# Side-chain changes in a minibinder against a virion structural protein

A histidine on a surface loop marks the site targeted here on a virion structural protein. Around it lie a helix bearing an asparagine and a leucine, strand residues with backbone groups available for hydrogen bonding, and a loop presenting valine, lysine and proline in succession. The binder is a 66-residue, three-helix miniprotein. All structures and outcomes described here are computed predictions, untested by experiment.

Target sequence: MTTIYNATPHQINFFPKEDVQFDVTQRKFIAAVGATPIYTIEKGTPVNCKTANAPTPVIENCPVSVVGAVQFVSYDPLPEGYDIYIVSNLYRSAVQALGGDTSKLATVTDTVYSAGDVKPCGCLALAVG

Starting binder sequence: QRYPFDFWDLSALTNDEELYEEAEREFYEELRKAFKAYKSGEITFEEYDEIYQQLLLSIMRRLQNQ

Predicted starting complex, target first:
Amino acid sequence: MTTIYNATPHQINFFPKEDVQFDVTQRKFIAAVGATPIYTIEKGTPVNCKTANAPTPVIENCPVSVVGAVQFVSYDPLPEGYDIYIVSNLYRSAVQALGGDTSKLATVTDTVYSAGDVKPCGCLALAVG
Amino acid sequence: QRYPFDFWDLSALTNDEELYEEAEREFYEELRKAFKAYKSGEITFEEYDEIYQQLLLSIMRRLQNQ
């Protein structure tokens, strides 16, 4: 049995495609009224990353304020012993940018919403790698 | 210019639950106003999406400074 660790502060609910419809007005997947997740992965201890501005470049005669671009600085270590780790897209980007291994990292994809809500309530799948 | 992140993903920038929850309330409060304007025909979907992206950027900057 594949082991999955949820390293986000969010419970992750999975819906089958048959219980959702794509709402063209909102351009979102909407769960049917009364639909329940077919699988749920409870949160574990979340992992974070840090960002900082790159050094401010020297630009002569610039008529506007300038700052360095935002860059990733670090990311928290994951617990060992799992096959797949659910992380935020931001954390995955930090790992990738800093040369880490993303092969076991998963992010949620095809976000699902309850009708009339702008907050997510689940997803259709995990994107691994 | 779209960011490949949703508000949900910004939790990775802070361990401060109170700061994150406040940011979440503000984000969704403003997003609901924008969605209402979109549904009423006041703004287009593209304008709604731009508001979403600007709200996301604003929150990201706030969380980065902590």
């Amino acid at each position: 049995m594949t082991t999955i660790y949820n390293a986000t502060p969010h419970q992750i609910n999975f819906f089958p495609k048959e219980d959702v419809q794509f709402d063209v007005t909102q351009r979102k997947f909407i769960a049917a009224v009364g639909a329940t997740p077919i699988y749920t992965i409870e949160k574990g201890t979340p992992v974070n990353c840090k960002t900082a501005n790159a050094p401010t470049p020297v630009i002569e005669n610039c008529p506007v304020s300038v700052v360095g671009a935002v860059q990733f600085v670090s990311y928290d270590p994951l617990p060992e012993g799992y096959d797949i780790y659910i992380v935020s897209n931001l954390y995955r980007s930090a790992v990738q940018a800093l040369g880490g291994d993303t092969s076991k990292l998963a992010t949620v994809t095809d976000t699902v919403y309850s009708a009339g809500d702008v907050k997510p309530c689940g997803c259709l799948a995990l994107a691994v790698g | 210019q779209r960011y490949p992140f949703d508000f949900w993903d910004l939790s990775a920038l802070t361990n401060d639950e109170e700061l994150y929850e406040e940011a979440e309330r503000e984000f969704y409060e403003e997003l609901r106003k924008a969605f209402k304007a979109y549904k009423s025909g006041e703004i287009t979907f593209e304008e709604y999406d731009e508001i979403y992206q600007q709200l996301l950027l604003s929150i990201m900057r706030r969380l980065q400074n902590q």

Each trial changes the binder and is compared with the reference, the best design up to that point, which is initially the starting sequence.

## Trial 1: T14N/Y28H

Binder T14, in the loop after helix 1, hydrogen-bonds through its backbone to target N48, while Y28 on helix 2 lies against target V118, K119 and P120. Predicted affinity is lower with the two changes. The variant cannot be placed reliably on the target. Histidine may cover that target loop less well than tyrosine, but the effects of the changes cannot be separated.

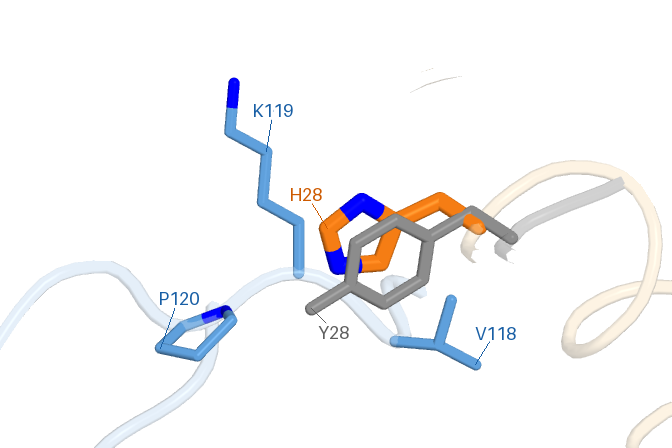
Binder Y28H beside target V118, K119 and P120, with the old side chain gray, the new one orange and target residues blue. Each close-up shows one of several predicted models, with close polar atoms joined by dashes; only those that persist from model to model count as bonds in the text.

## Trial 2: A12L

On helix 1, binder A12 touches target L90 and forms a backbone-to-backbone hydrogen bond with target C49. Leucine is predicted to weaken binding, and no dependable bound arrangement emerges. With the two main chains so close, there is probably little room for a larger side chain.

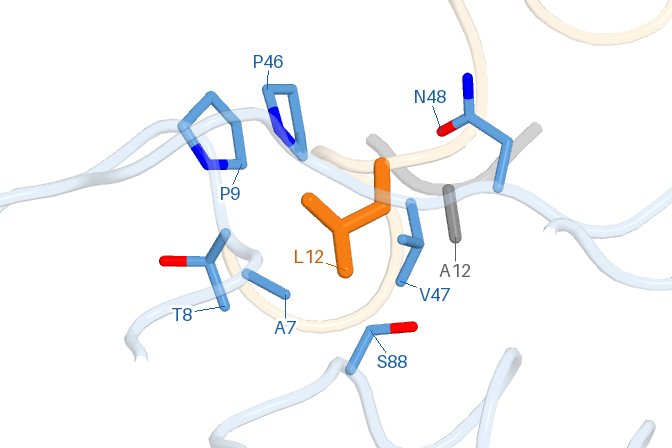
Binder A12L among target T8, P9, V47, N48 and S88.

## Trial 3: A12V/F35Y

Valine replaces the same alanine beside target C49 and L90, and a hydroxyl is added to binder F35, which contacts target Q26 and V118 from helix 2. The pair lowers predicted affinity and leaves the binder's placement uncertain. Crowding at position 12 would agree with the leucine result, although F35Y may also contribute.

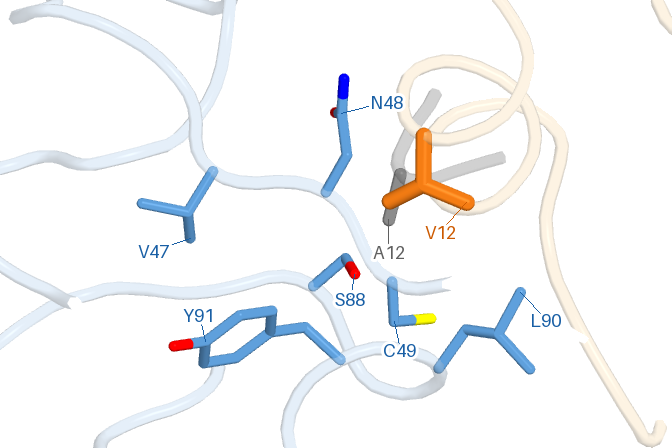
Binder A12V with target V47, C49, S88, L90 and Y91.

## Trial 4: E24A/F45K

Binder E24 on helix 2 forms a salt bridge with target K119, and F45 on helix 3 rests on target Q26. Together, the changes are predicted to weaken binding. A24 has no persistent partner, K45 still reaches target Q26, and binder W8 loses contact with target I12. Removing the charge pair is a plausible cost, as is giving up the aromatic ring.

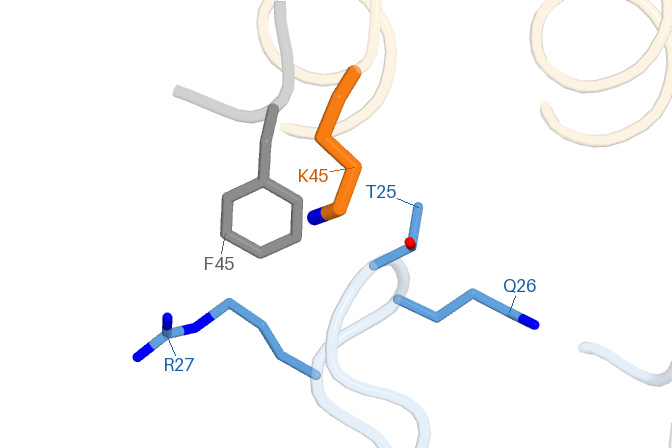
Binder F45K near target T25, Q26 and R27.

## Trial 5: E24R

This change reverses the charge of the binder residue paired with target K119. Predicted affinity is lower. R24 lies against target H10 but brings its positive charge close to K119, and binder F5 loses contact with target N89. Repulsion in place of attraction is the likely reason, in keeping with the loss seen when alanine occupies this position.

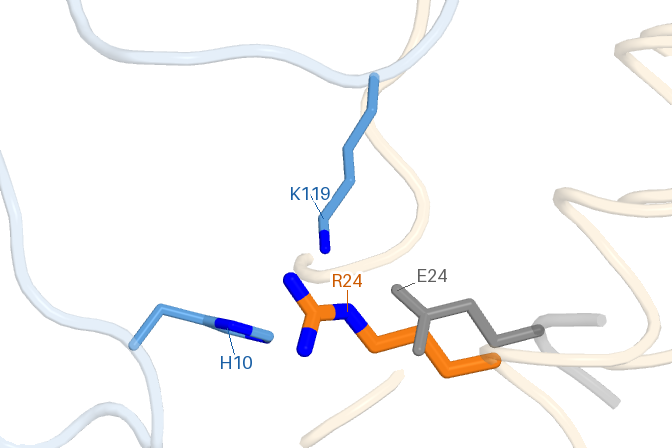
Binder E24R with target H10 and K119.

## Trial 6: W8Q

The indole of binder W8, on helix 1, contacts target H10, I12 and V108. With glutamine, predicted affinity is about the same, and the reference stands. Q8 touches only target H10, and binder F5 again leaves target N89. The contacts do not explain why the reduced packing costs so little.

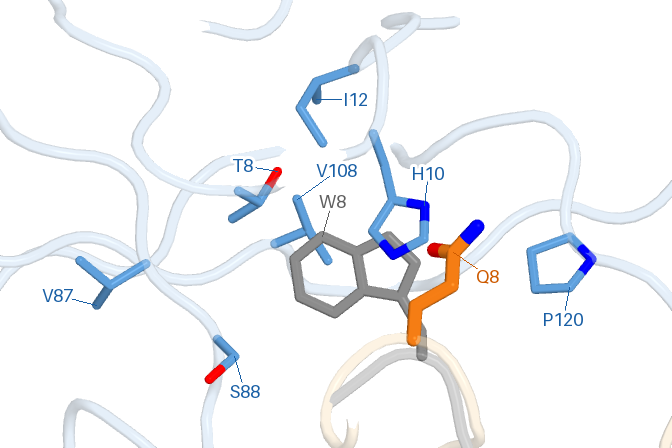
Binder W8Q with target residues including H10, I12 and V108.

## Trial 7: F7M

Binder F7 sits on helix 1 and makes no lasting contact with the target. Methionine gives a much higher predicted affinity, and this variant becomes the reference. M7 has no stable target partner either, and binder D9 loses a hydrogen bond to target N89, so direct contacts do not account for the gain. An indirect effect on how helix 1 sits is possible.

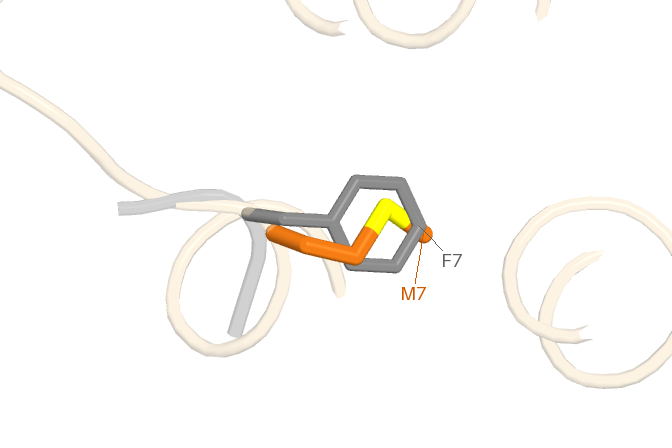
Binder F7M, with no target residue close enough to be drawn.

## Trial 8: Y28D

Aspartate replaces the helix 2 tyrosine that covers target V118, K119 and P120. The change is predicted to weaken binding greatly. D28 still touches target V118 and forms a salt bridge with K119, but no longer reaches P120. Elsewhere, binder F5 loses target N89 and S93, and binder A12 loses target L90, while new contacts form with target T25, R27 and N48. A charge pair appears to be a poor substitute for a broad ring, which may also help orient the whole binder.

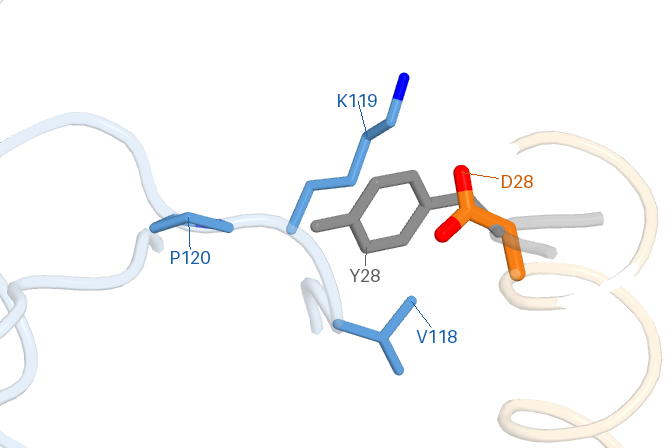
Binder Y28D beside target V118, K119 and P120.

## Trial 9: L31M

Binder L31, a turn further along helix 2, leans on target V118. Predicted affinity is essentially unchanged, and leucine is retained. M31 only grazes V118. Binder F5 gains contact with target F72 and binder N15 hydrogen-bonds to target N48, while binder F45 leaves target Q26. These shifts may roughly cancel.

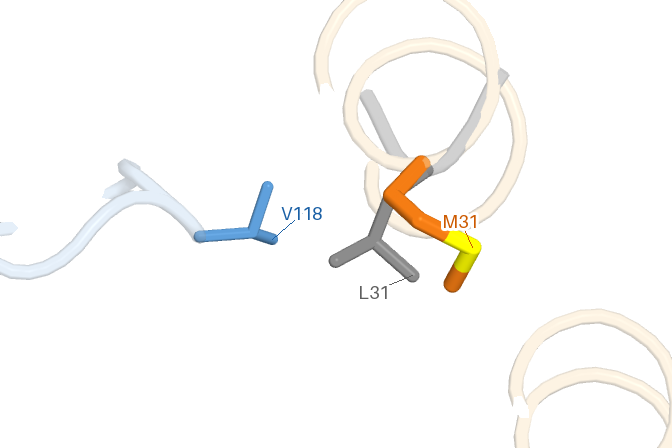
Binder L31M next to target V118.

## Trial 10: W8M

In the current reference, binder W8 nestles among target T8, H10, I12, V87, S88 and V108, and its backbone hydrogen-bonds to H10. Methionine lowers predicted affinity. It packs against only target H10 and V108, although binder D9 gains a hydrogen bond to target N89 and binder Y20 adds contacts with target P9 and H10. The indole probably fills this space better. Glutamine's neutral result comes from the starting design, where W8 is less extensively engaged and may have less to lose.

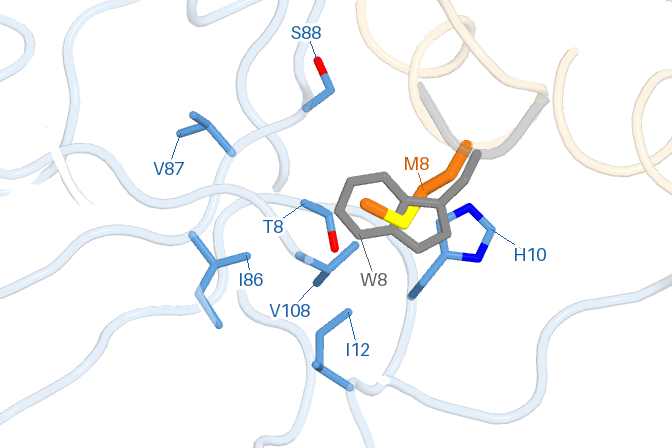
Binder W8M among target T8, H10, I12, V87, S88 and V108.

## Trial 11: F5Y/Q64R

Binder F5, in the loop before helix 1, lies against target helix residues N89, L90 and S93, and Q64 on helix 3 hydrogen-bonds to target T51. The pair is predicted to strengthen binding and is carried into the reference. Y5 preserves the ring's packing and adds a hydrogen bond to target S93, whereas R64 only brushes target T51 and V70. The new hydroxyl is an attractive explanation, but neither change is tested alone.

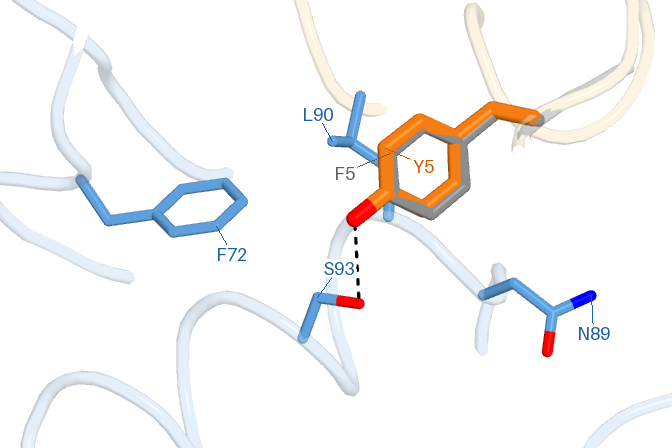
Binder F5Y with target F72, N89, L90 and S93.

## Trial 12: D9N/Y28R

Binder D9 on helix 1 contacts target S88 and N89 and hydrogen-bonds to the N89 backbone, while Y28 covers target V118, K119 and P120. Predicted affinity is much lower after these changes, and the modelled complex is too uncertain to assign contacts. Arginine may be repelled by target K119, and neutral asparagine may suit the start of the target helix less well than aspartate.

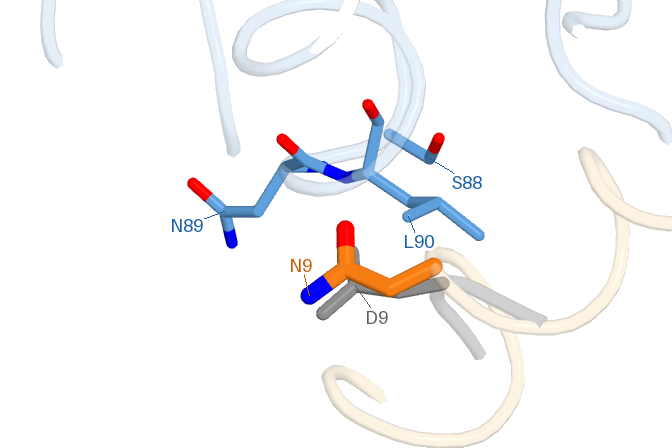
Binder D9N, overlaid on the earlier design's pose, with target S88, N89 and L90.

## Trial 13: A12H/E24D

Binder A12 pairs its backbone with target C49 and touches target L90, while E24 now makes only glancing contact with target H10 and K119. These changes are predicted to weaken binding sharply. H12 nevertheless keeps the backbone bond, contacts target T8, V47, S88 and Y91, and hydrogen-bonds to the V47 and S88 backbones. D24 forms a salt bridge with target K119. The added contacts do not explain the loss. Burying a bulky polar ring in a tight space may cost more than it returns, which would fit the other replacements of A12.

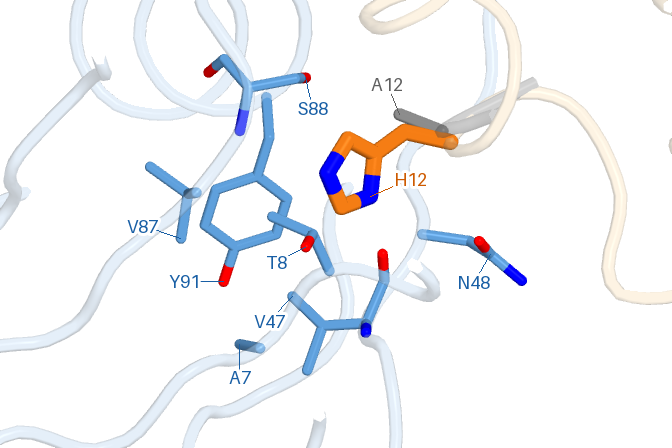
Binder A12H among target T8, V47, S88 and Y91.

## Trial 14: Y52K/M60F

Binder Y52 and M60 both lie on helix 3, and neither contacts the target consistently. Predicted affinity is higher, and the reference takes on both changes. F60 settles against target V70 and L90, while K52 just reaches target Y113. Hydrogen bonds form from binder D9 to target N89 and from binder S11 to target H10, and binder A12 loses target L90. The phenyl ring plausibly extends the hydrophobic interface, though its share of the gain is not isolated.

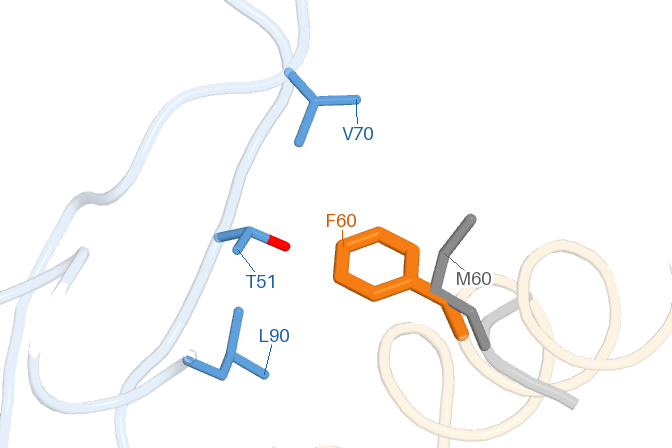
Binder M60F with target T51, V70 and L90.

## Trial 15: D6R/R64K

Binder D6, just before helix 1, lightly touches target Y113. In this reference, R64 hydrogen-bonds to target T51 and rests against target V70. The combination lowers predicted affinity. R6 hydrogen-bonds to target T111 and the V108 backbone, and K64 switches to target N53. Binder D9 gains a backbone hydrogen bond to target S88, but the D9 and S11 bonds acquired in trial 14 disappear. The new polar contacts may draw the binder away from a better arrangement.

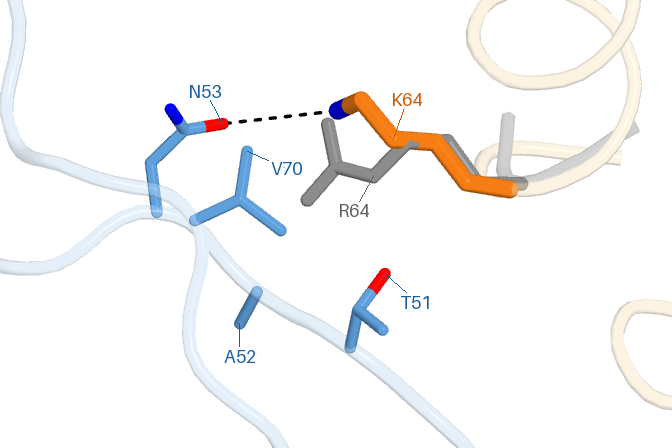
Binder R64K near target T51, A52, N53 and V70.

## Trial 16: W8M/S11A

Binder W8 contacts target T8, H10, V87, S88 and V108, and its helix 1 neighbour S11 touches target P9 and hydrogen-bonds to target H10. Replacing both is predicted to weaken binding. M8 retains only its packing and backbone hydrogen bond with H10. A11 still touches P9 but has no hydroxyl to offer H10. Loss of the indole could be enough, given trial 10, so the serine's contribution remains unclear.

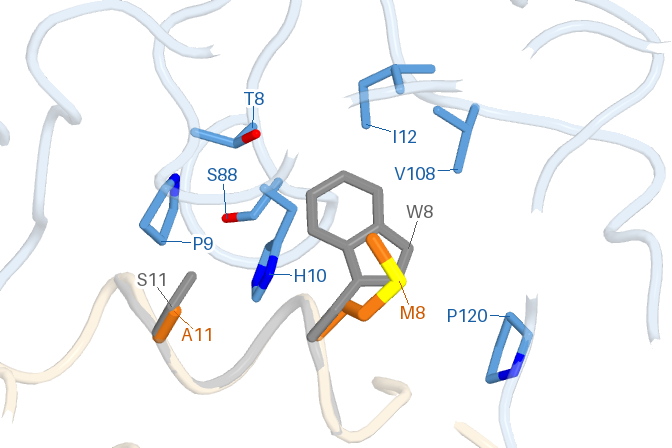
Binder W8M/S11A with target T8, P9, H10, S88 and V108.

## Trial 17: F45L/F60L

Leucines replace two phenylalanines on binder helix 3: F45, against target Q26, and F60, against target V70 and L90. Predicted affinity is lower. L45 shifts to target T25, and L60 finds no stable partner. Binder A12 regains target L90, and binder Y20 takes over from S11 in hydrogen-bonding to target H10. Neither leucine nor methionine engages the target from position 60, suggesting that the ring's size and shape matter, although F45L may share the cost.

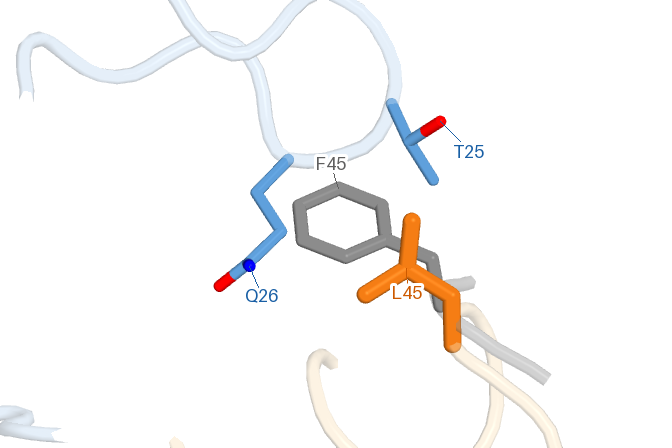
Binder F45L beside target T25 and Q26.

## Trial 18: D9N/L13Q

On helix 1, binder D9 contacts target S88 and hydrogen-bonds to the backbone and side chain of target N89, while L13 lies against target L90. The variant has a much lower predicted affinity. N9 keeps the bond to the N89 backbone but loses the side-chain bond and the S88 contact, and Q13 stays against L90. Binder W8 loses target T8 and its backbone bond to target H10, and binder Y5 stops packing against target S93. New contacts with target P120, H10 and T51 evidently do not compensate. Removing the charge and placing an amide against a leucine could each unsettle helix 1.

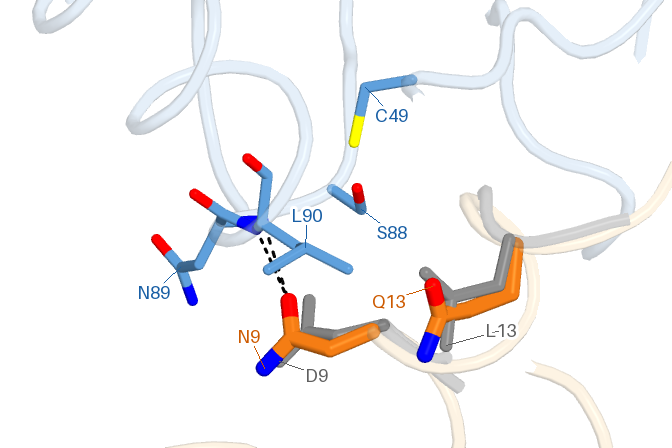
Binder D9N/L13Q with target C49, S88, N89 and L90.

## Trial 19: R64Y

Near the end of helix 3, binder R64 hydrogen-bonds to target T51 and lies along target V70. Tyrosine is predicted to weaken binding. Y64 touches both residues without the hydrogen bond, and binder F60 loses target L90. The rigid ring may both miss the polar partner and disturb the packing one turn away.

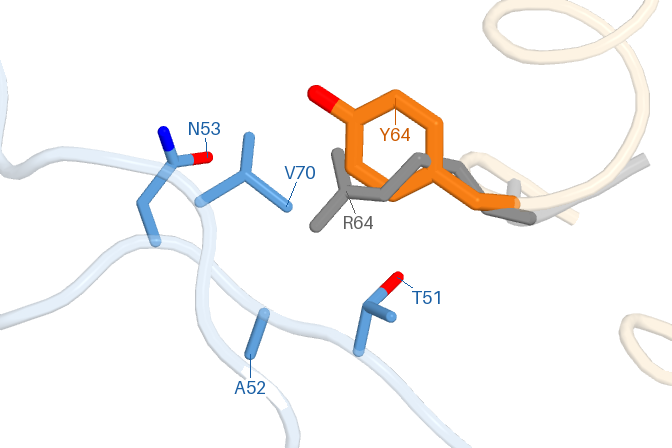
Binder R64Y near target T51, A52, N53 and V70.

## The resulting design

The best design is the reference established in trial 14, carrying F5Y/F7M/Y52K/M60F/Q64R. Its predicted affinity is much higher than that of the starting binder, and its interface is modelled with confidence.

Final binder sequence: QRYPYDMWDLSALTNDEELYEEAEREFYEELRKAFKAYKSGEITFEEYDEIKQQLLLSIFRRLRNQ

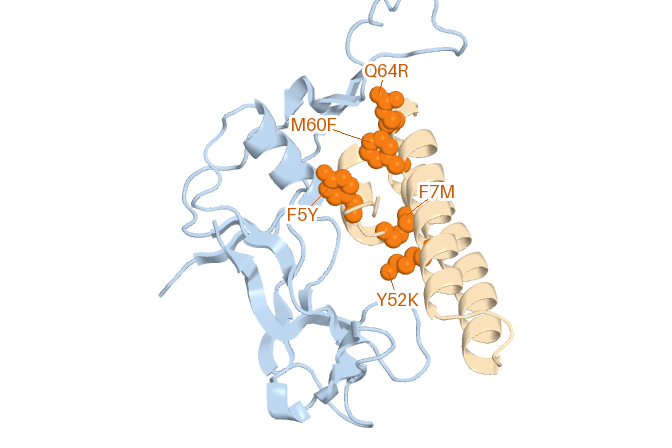
The whole final complex, with the target pale blue, the binder pale orange and side chains that differ from the start as orange spheres.

## What this target wants from a binder

The predictions favor a closely fitted helix 1. It places tryptophan at binder position 8 against target H10 and its neighbours, aspartate at 9 beside target N89, alanine at 12 where the backbone meets target C49, and leucine at 13 on target L90. Single changes support alanine at 12 and, once M7 is present, tryptophan at 8. The evidence for positions 9 and 13 comes from paired changes. Methionine at 7 is strongly favored over phenylalanine despite having no stable target contact.

On helix 2, the predictions favor tyrosine at 28 across target V118, K119 and P120, with leucine or methionine at 31 and, at least in the starting design, glutamate at 24 near target K119. In the final model, binder F35 also covers target V118, and binder R32 forms a salt bridge with target D117. Around target L90 and V70, the favored set is tyrosine at 5, phenylalanine at 60 and arginine at 64, which combines hydrophobic packing with hydrogen bonds to target S93 and T51. Each of these enters as part of a pair.

The models argue against enlarging position 12, putting positive charge near target K119, replacing the tyrosine at 28, or combining a neutral residue at 9 with a polar one at 13. Extra hydrogen bonds and salt bridges are an unreliable guide here, since several variants gain them and still have lower predicted affinity.